Target, the osmotically-inducible protein OsmY from Paraburkholderia: MPTDASAQSQSIAASPARNRPDSELVRDVRRALARTPNLHSTAIHVQARRGVVTLTGWVPQRAQVQRAGSVARSVRGVRQVINHLNVRTRGASGH

Starting antibody Fv: VH: EVQLVESGGGLVQPGGSLRLSCAASGFTFSSSDMNWVRQAPGKGLEWVSWIANKGRNTYYADSVKGRFTISRDNAKNSLSLQMNSLRDEDTAVYYCARDTLSAITFNMDVWGQGTTVTVSS VL: DIQMTQSPSSVSASVGDRVTITCRASQGILNGLAWYQQKPGKAPKFLIYAGKKLHSGVPSRFSGSGSGTDFTLTISSLQPEDFATYYCLQAYSDDDTFGGGTKVEIK

Folding the sequences together gives this model.
Amino acid sequence: MPTDASAQSQSIAASPARNRPDSELVRDVRRALARTPNLHSTAIHVQARRGVVTLTGWVPQRAQVQRAGSVARSVRGVRQVINHLNVRTRGASGH
Amino acid sequence: EVQLVESGGGLVQPGGSLRLSCAASGFTFSSSDMNWVRQAPGKGLEWVSWIANKGRNTYYADSVKGRFTISRDNAKNSLSLQMNSLRDEDTAVYYCARDTLSAITFNMDVWGQGTTVTVSS
Amino acid sequence: DIQMTQSPSSVSASVGDRVTITCRASQGILNGLAWYQQKPGKAPKFLIYAGKKLHSGVPSRFSGSGSGTDFTLTISSLQPEDFATYYCLQAYSDDDTFGGGTKVEIK
Repeated sequence: MPTDASAQSQSIAASPARNRPDSELVRDVRRALARTPNLHSTAIHVQARRGVVTLTGWVPQRAQVQRAGSVARSVRGVRQVINHLNVRTRGASGH
Repeated sequence: EVQLVESGGGLVQPGGSLRLSCAASGFTFSSSDMNWVRQAPGKGLEWVSWIANKGRNTYYADSVKGRFTISRDNAKNSLSLQMNSLRDEDTAVYYCARDTLSAITFNMDVWGQGTTVTVSS
Repeated sequence: DIQMTQSPSSVSASVGDRVTITCRASQGILNGLAWYQQKPGKAPKFLIYAGKKLHSGVPSRFSGSGSGTDFTLTISSLQPEDFATYYCLQAYSDDDTFGGGTKVEIK
């Protein structure tokens, strides 16, 4: 089977069915983040446009930044993840 | 240098078809999303269509849905627009434009010089 | 569909004048707005992205402001080379939408 990039006879654009609605992408990414062990997802804001997911907000640990990005990328229909998550580290001092 | 060159414009009758091409050079074409934008004589800019870098996703303006088909051949660094069922209002200069990826904005940062399509009975 | 209403449709101004062009979205687009300049017979030129950030090489007399629905392009001191038509573009939704354009004429 020819690859999409090399086909000369392609009169078939990428099907409209392959464009997942942005709202469905956001929903599925948020669900995937919420189900991920060792990931505090409640402060993560998720946006999607044309299959590109943007993560903003914060997580408590640096490892969670990469974890959130990998989880988002694994969702079907996500073409790319723009990861703008910050780390908010709670100091150990005080109580 | 980054360059986009459109071709394939011409005179066509209403109901006819035309295929535009855009040759890209000076950048990694397969990494960039691409657009077509048109401008009718004396009128403003109208976005027509967009295609993802891998060619699997597309969007179209309502005015052209079902009549126009955007495609790309990443091996040939070529973007195409197949235009069917042409109407008088499709008369315009057609530009191809490279999209830059931004979480906040998508910007058409490189444009060709355009190719003219005239739909006239 | 997000409609972009651009005003005024044209303005005549003298060199050195402050020129303000507005663009209003029919719904919130955060800062998903760009500005383009087009001179007659030429392809559009990218000026401003994210509502206010200048593209490389754009003179500092150009500035953008606004967020949400109301956006402004300002030319602080109009120069002869600024004669052109200016367009806003919303790049928030999957369908891009241009404003109707503002023609700036130099007296």

The site is rich in arginine. Target strands present Q47, R49, V52 and Q80, loops supply R18, N19, R50 and R79, and a helix contributes the acidic D22. Antibody residues are always marked heavy or light, unmarked residues belong to the target, and numbering runs sequentially along each chain. All structures and binding changes here are computed, not measured at the bench.

## Mutant 1

Q: With the starting design as the current lead, what does heavy D33Q + heavy T58S + light A91Q do?

A: Predicted binding is much weaker. In the lead, heavy D33 forms a salt bridge with R79, while the backbones of heavy T58 and light A91 hydrogen-bond to N19 and R49, respectively. Losing the charge pair is a plausible cause, but the mutant cannot be placed reliably and no swap is isolated.

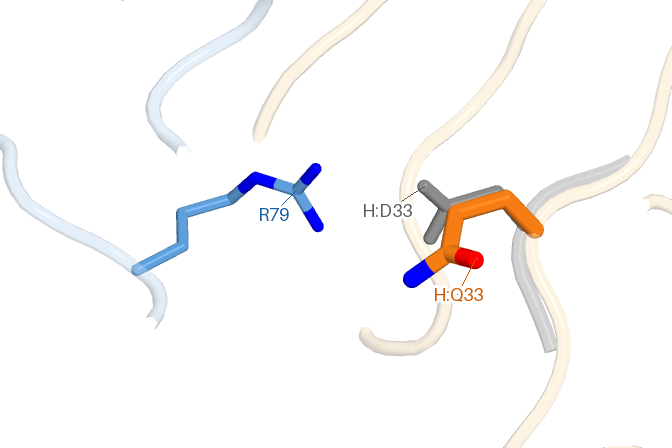
Heavy D33Q is overlaid on the lead's pose near R79, with the old side chain gray, the new one orange and the target blue. These views use one predicted model apiece and draw its polar contacts as dashes; the description keeps to bonds found in a majority of the models.

## Mutant 2

Q: How does light A91L + light Y92F fare?

A: It badly underperforms in silico. Both original residues hold R49 through backbone hydrogen bonds, which other side chains could in principle preserve. Without a trustworthy model of the mutant complex, the drop goes unexplained.

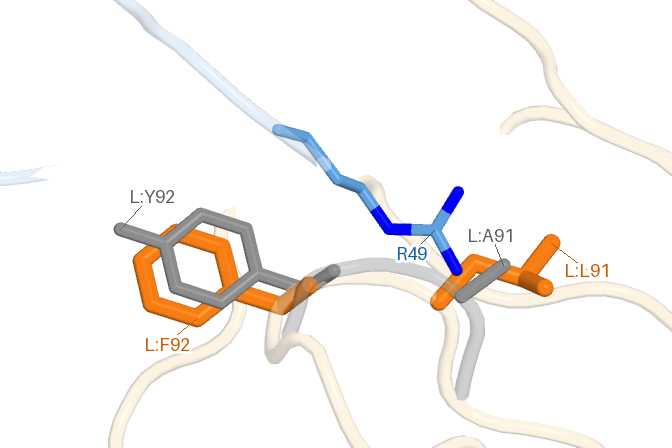
Light A91L + light Y92F is overlaid on the lead's pose beside R49.

## Mutant 3

Q: What follows from light D94S?

A: Predicted binding is stronger, and this becomes the current lead. Light D94 places a negative charge near D22. Serine hydrogen-bonds to D22 through both side chain and backbone, and keeps the hydrogen bonds with R50, so repulsion probably gives way to attraction. As the pose shifts, heavy Y59 reaches the R20 backbone and light Y92 engages Q47, while heavy A52 leaves R79.

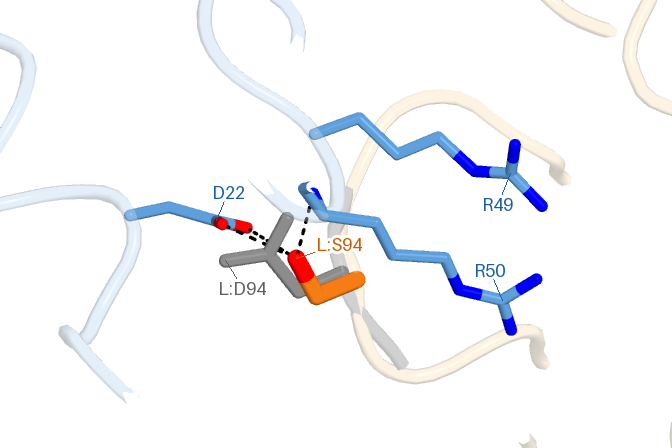
Light D94S appears with D22, R49 and R50, the old binder overlaid on the new pose.

## Mutant 4

Q: Does light S94N make a difference?

A: The swap is predicted to be neutral, so serine stays. Asparagine also hydrogen-bonds to D22 and the R50 backbone, suggesting that either uncharged polar side chain can fill this role.

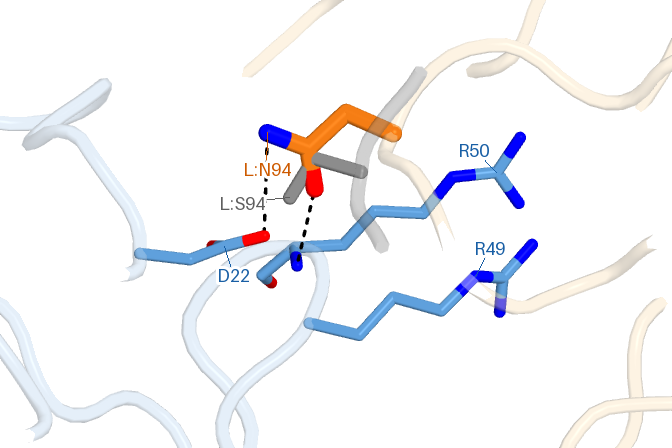
Light S94N is shown with D22, R49 and R50.

## Mutant 5

Q: What about heavy D33E + light S94W?

A: The pair is predicted to be strongly deleterious, and no dependable pose emerges. Glutamate keeps the charge facing R79 but is longer, while tryptophan puts a bulky ring where serine bonds to D22 and R50. Either could spoil the fit.

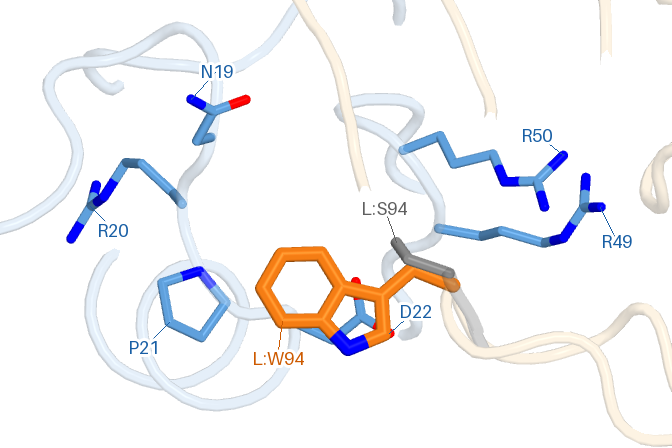
Light S94W is overlaid on the lead's pose near N19 through D22, R49 and R50.

## Mutant 6

Q: How does heavy D33S + light Y92L compare?

A: Predicted binding is far weaker. Heavy S33 gives up the R79 salt bridge, and light L92 touches Q47 without the former backbone hydrogen bond. The shifted pose also separates heavy W50 from R79 and breaks the salt bridge between heavy D99 and R50. A looser hold on these arginines may account for the loss.

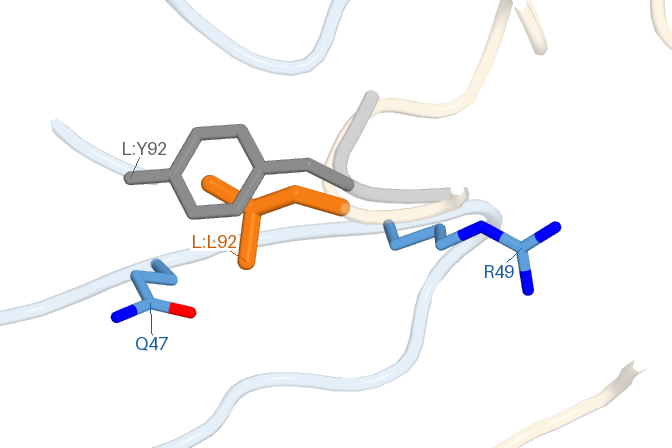
Light Y92L is drawn beside Q47 and R49.

## Mutant 7

Q: What is the effect of heavy N57R + light G32F + light Y92F?

A: This mutant outperforms the current lead in silico, and all three swaps carry forward. In a shifted pose, heavy R57 trades asparagine's hydrogen bond to the R18 backbone for one to the G77 backbone, and rests against R79. Light F32 lies against Q47 and T54, where glycine makes no lasting contact. Light F92 keeps tyrosine's Q47 contacts without the hydroxyl. The added packing may help, though no single swap can claim the gain.

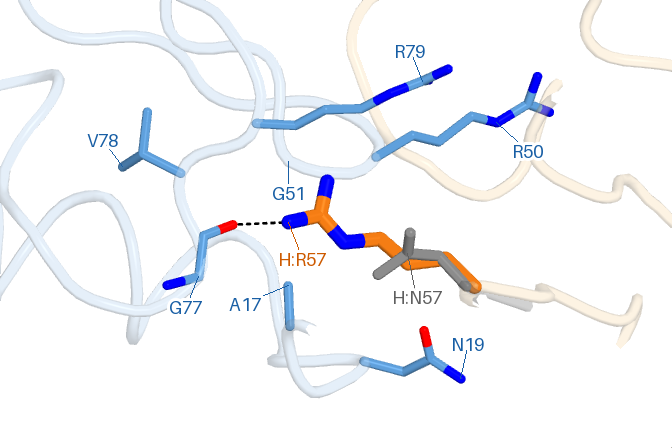
Heavy N57R is shown among target residues including N19, R50, G77 and R79.

## Mutant 8

Q: What happens with light S94T?

A: It is predicted to be deleterious. Threonine still hydrogen-bonds to D22, but serine's backbone bond to D22 and side-chain bond to the R50 backbone disappear as the pose moves. The extra methyl group may disturb a close-fitting arrangement.

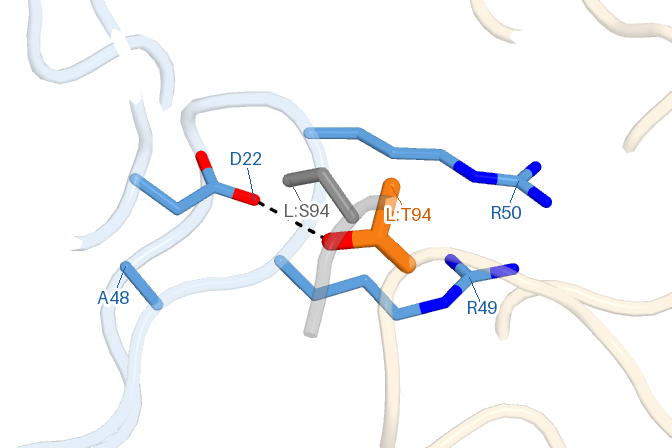
Light S94T appears with D22, A48, R49 and R50.

## Mutant 9

Q: How does light S93Q + light S94W perform?

A: Predicted binding is weaker. Light Q93 preserves the backbone bond to R49, whereas light W94 keeps only its backbone bond to R50 and loses D22. That makes tryptophan the likelier cause.

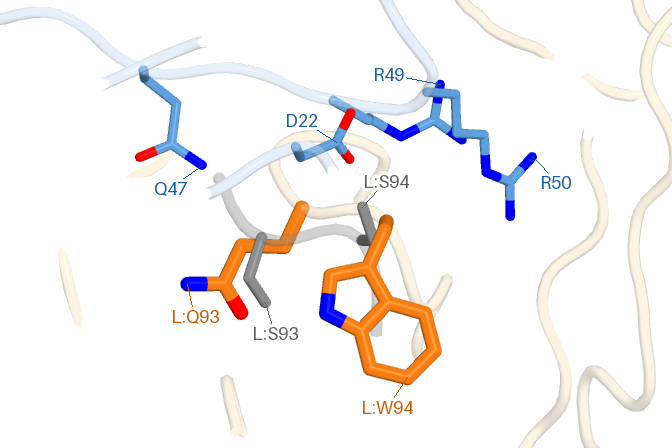
Light S93Q + light S94W is drawn with D22, Q47, R49 and R50.

## Mutant 10

Q: What does light F92T do?

A: Predicted binding weakens sharply. Light F92 lies against Q47 and hydrogen-bonds to it through the backbone, while threonine only grazes Q47, A48 and R49. The ring probably supplies packing and helps position the loop, so even a backbone contact can depend on the side chain.

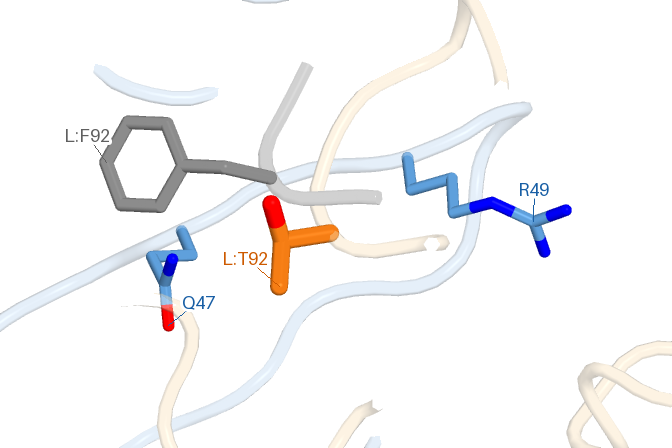
Light F92T is shown beside Q47 and R49.

## Mutant 11

Q: What comes of heavy F106D + light S94H?

A: The mutant underperforms in silico. Heavy D106 gains a salt bridge with R49 but surrenders phenylalanine's packing against V52 and I82. Light H94 retains only the backbone bond to R50. The new charge pair apparently cannot repay the combined losses.

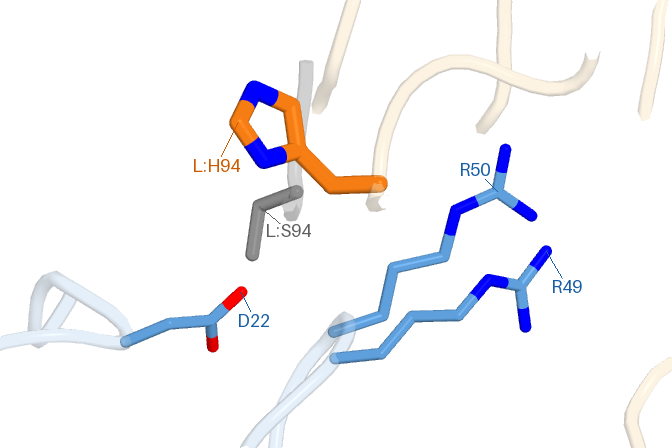
Light S94H appears with D22, R49 and R50.

## Mutant 12

Q: How does heavy R57L + light A91L fare?

A: The pair is predicted to be beneficial and joins the current lead. Heavy L57 settles against R50, replacing arginine's contacts with G77 and R79. The pose shifts, and the backbone bond to N19 passes from heavy T58 to heavy Y60. Light L91 keeps alanine's contacts with R49. That swap also appears in mutant 2, so its effect may depend on the surrounding residues.

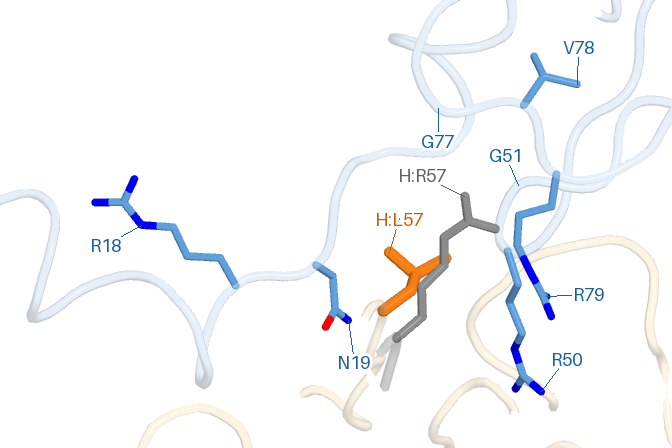
Heavy R57L is shown among target residues including N19, R50, G77 and R79.

## Mutant 13

Q: What about heavy Y59T + heavy F106W?

A: Predicted binding is much weaker. Heavy Y59 spans N19, R20 and R50 and bonds to the R20 backbone, whereas threonine scarcely reaches R50. Heavy W106 finds hydrogen bonds with R49 and R50 but leaves I82, and the altered pose pulls heavy W47 off R50 and heavy W50 off R79. Lost aromatic packing is a likely explanation, though either swap could drive it.

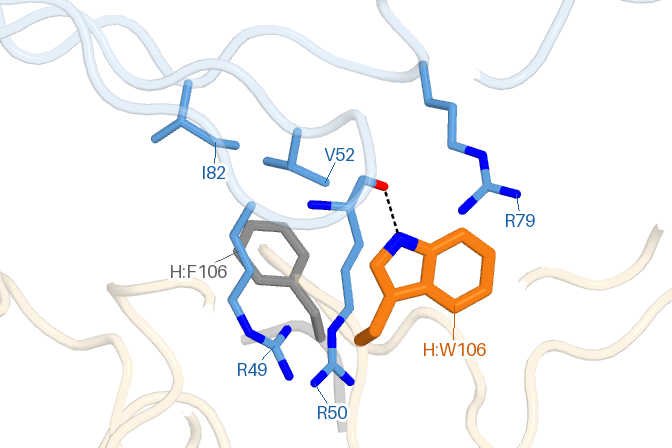
Heavy F106W is drawn with R49, R50, V52, R79 and I82.

## Mutant 14

Q: What follows from light F32I + light S94I?

A: The combination is predicted to be deleterious. With the pose displaced, light I32 touches I82 instead of Q47 and T54. Light I94 has no polar side chain and merely brushes D22 and R50. Both sets of lost contacts may contribute.

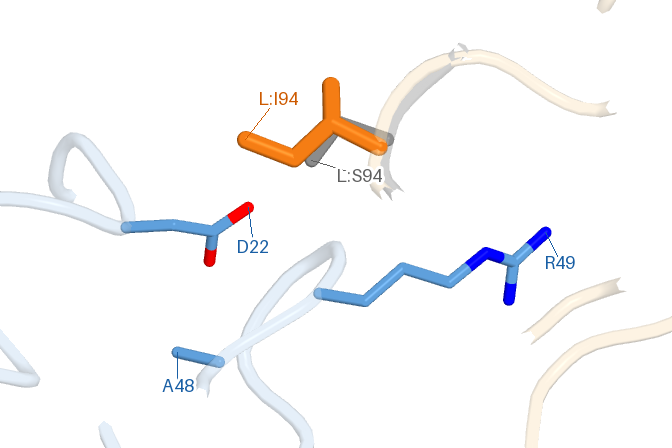
Light S94I appears with D22, A48 and R49, the old binder overlaid on the new pose.

## Mutant 15

Q: What does heavy L57R do on its own?

A: It underperforms in silico, so leucine stays. Arginine loses the packing against R50 and only skims the target. In the shifted pose, heavy Y59 and heavy Y60 lose their hydrogen bonds to R20 and N19. This isolates a preference for leucine in this background, perhaps because a positive charge sits poorly among the target's arginines.

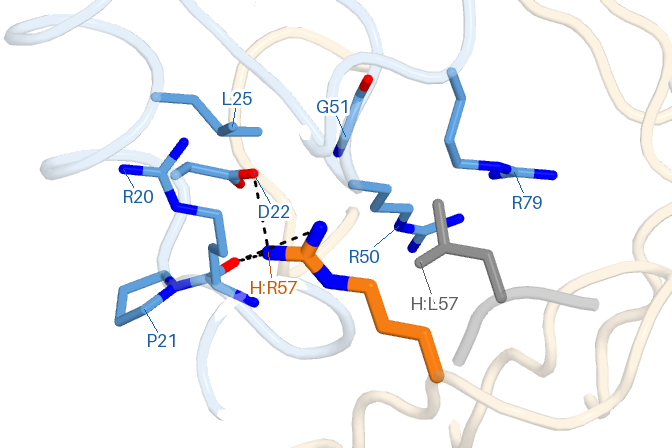
Heavy L57R is shown among target residues including D22, R50, G51 and R79.

## What the predictions favor

The best design overall is mutant 12: VH: EVQLVESGGGLVQPGGSLRLSCAASGFTFSSSDMNWVRQAPGKGLEWVSWIANKGRLTYYADSVKGRFTISRDNAKNSLSLQMNSLRDEDTAVYYCARDTLSAITFNMDVWGQGTTVTVSS VL: DIQMTQSPSSVSASVGDRVTITCRASQGILNFLAWYQQKPGKAPKFLIYAGKKLHSGVPSRFSGSGSGTDFTLTISSLQPEDFATYYCLQLFSSDDTFGGGTKVEIK

It differs from the start by heavy N57L + light G32F + light A91L + light Y92F + light D94S. Its predicted binding is much stronger, with moderate confidence in the modelled interface.

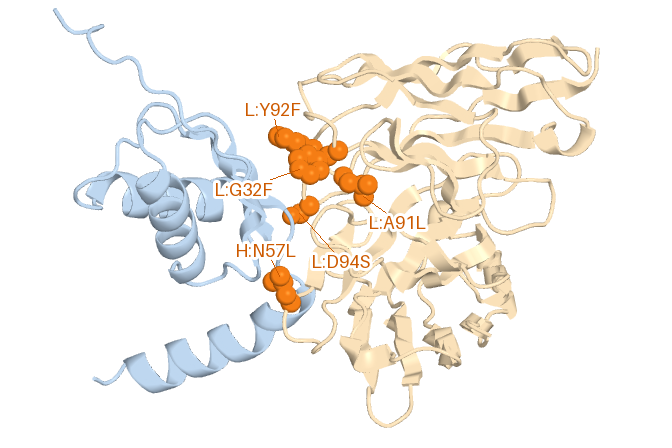
The whole final complex shows the target in pale blue, the binder in pale orange and side chains that differ from the start as orange spheres.

The predictions favor meeting this target's arginines with both acids and broad side chains. Heavy D33 pairs with R79 and light D96 with R49 and R50, while heavy W47, heavy W50, heavy L57 and heavy Y59 surround R50. Every mutant replacing heavy D33 fares far worse in silico, although none changes it alone.

Along the strands, the models favor phenylalanine at light 92 against Q47 and, on evidence from combined swaps, at light 32 against Q47 and T54 and at heavy 106 against R49, V52 and I82. The backbones of light 91 and light 93 hold R49. Light 94 is best served by serine or asparagine, uncharged side chains that hydrogen-bond to both D22 and the R50 backbone.

The predictions argue against acidic, bulky or beta-branched residues at light 94, threonine at light 92, and arginine in place of heavy L57. They also suggest caution in trading aromatic packing for an extra salt bridge.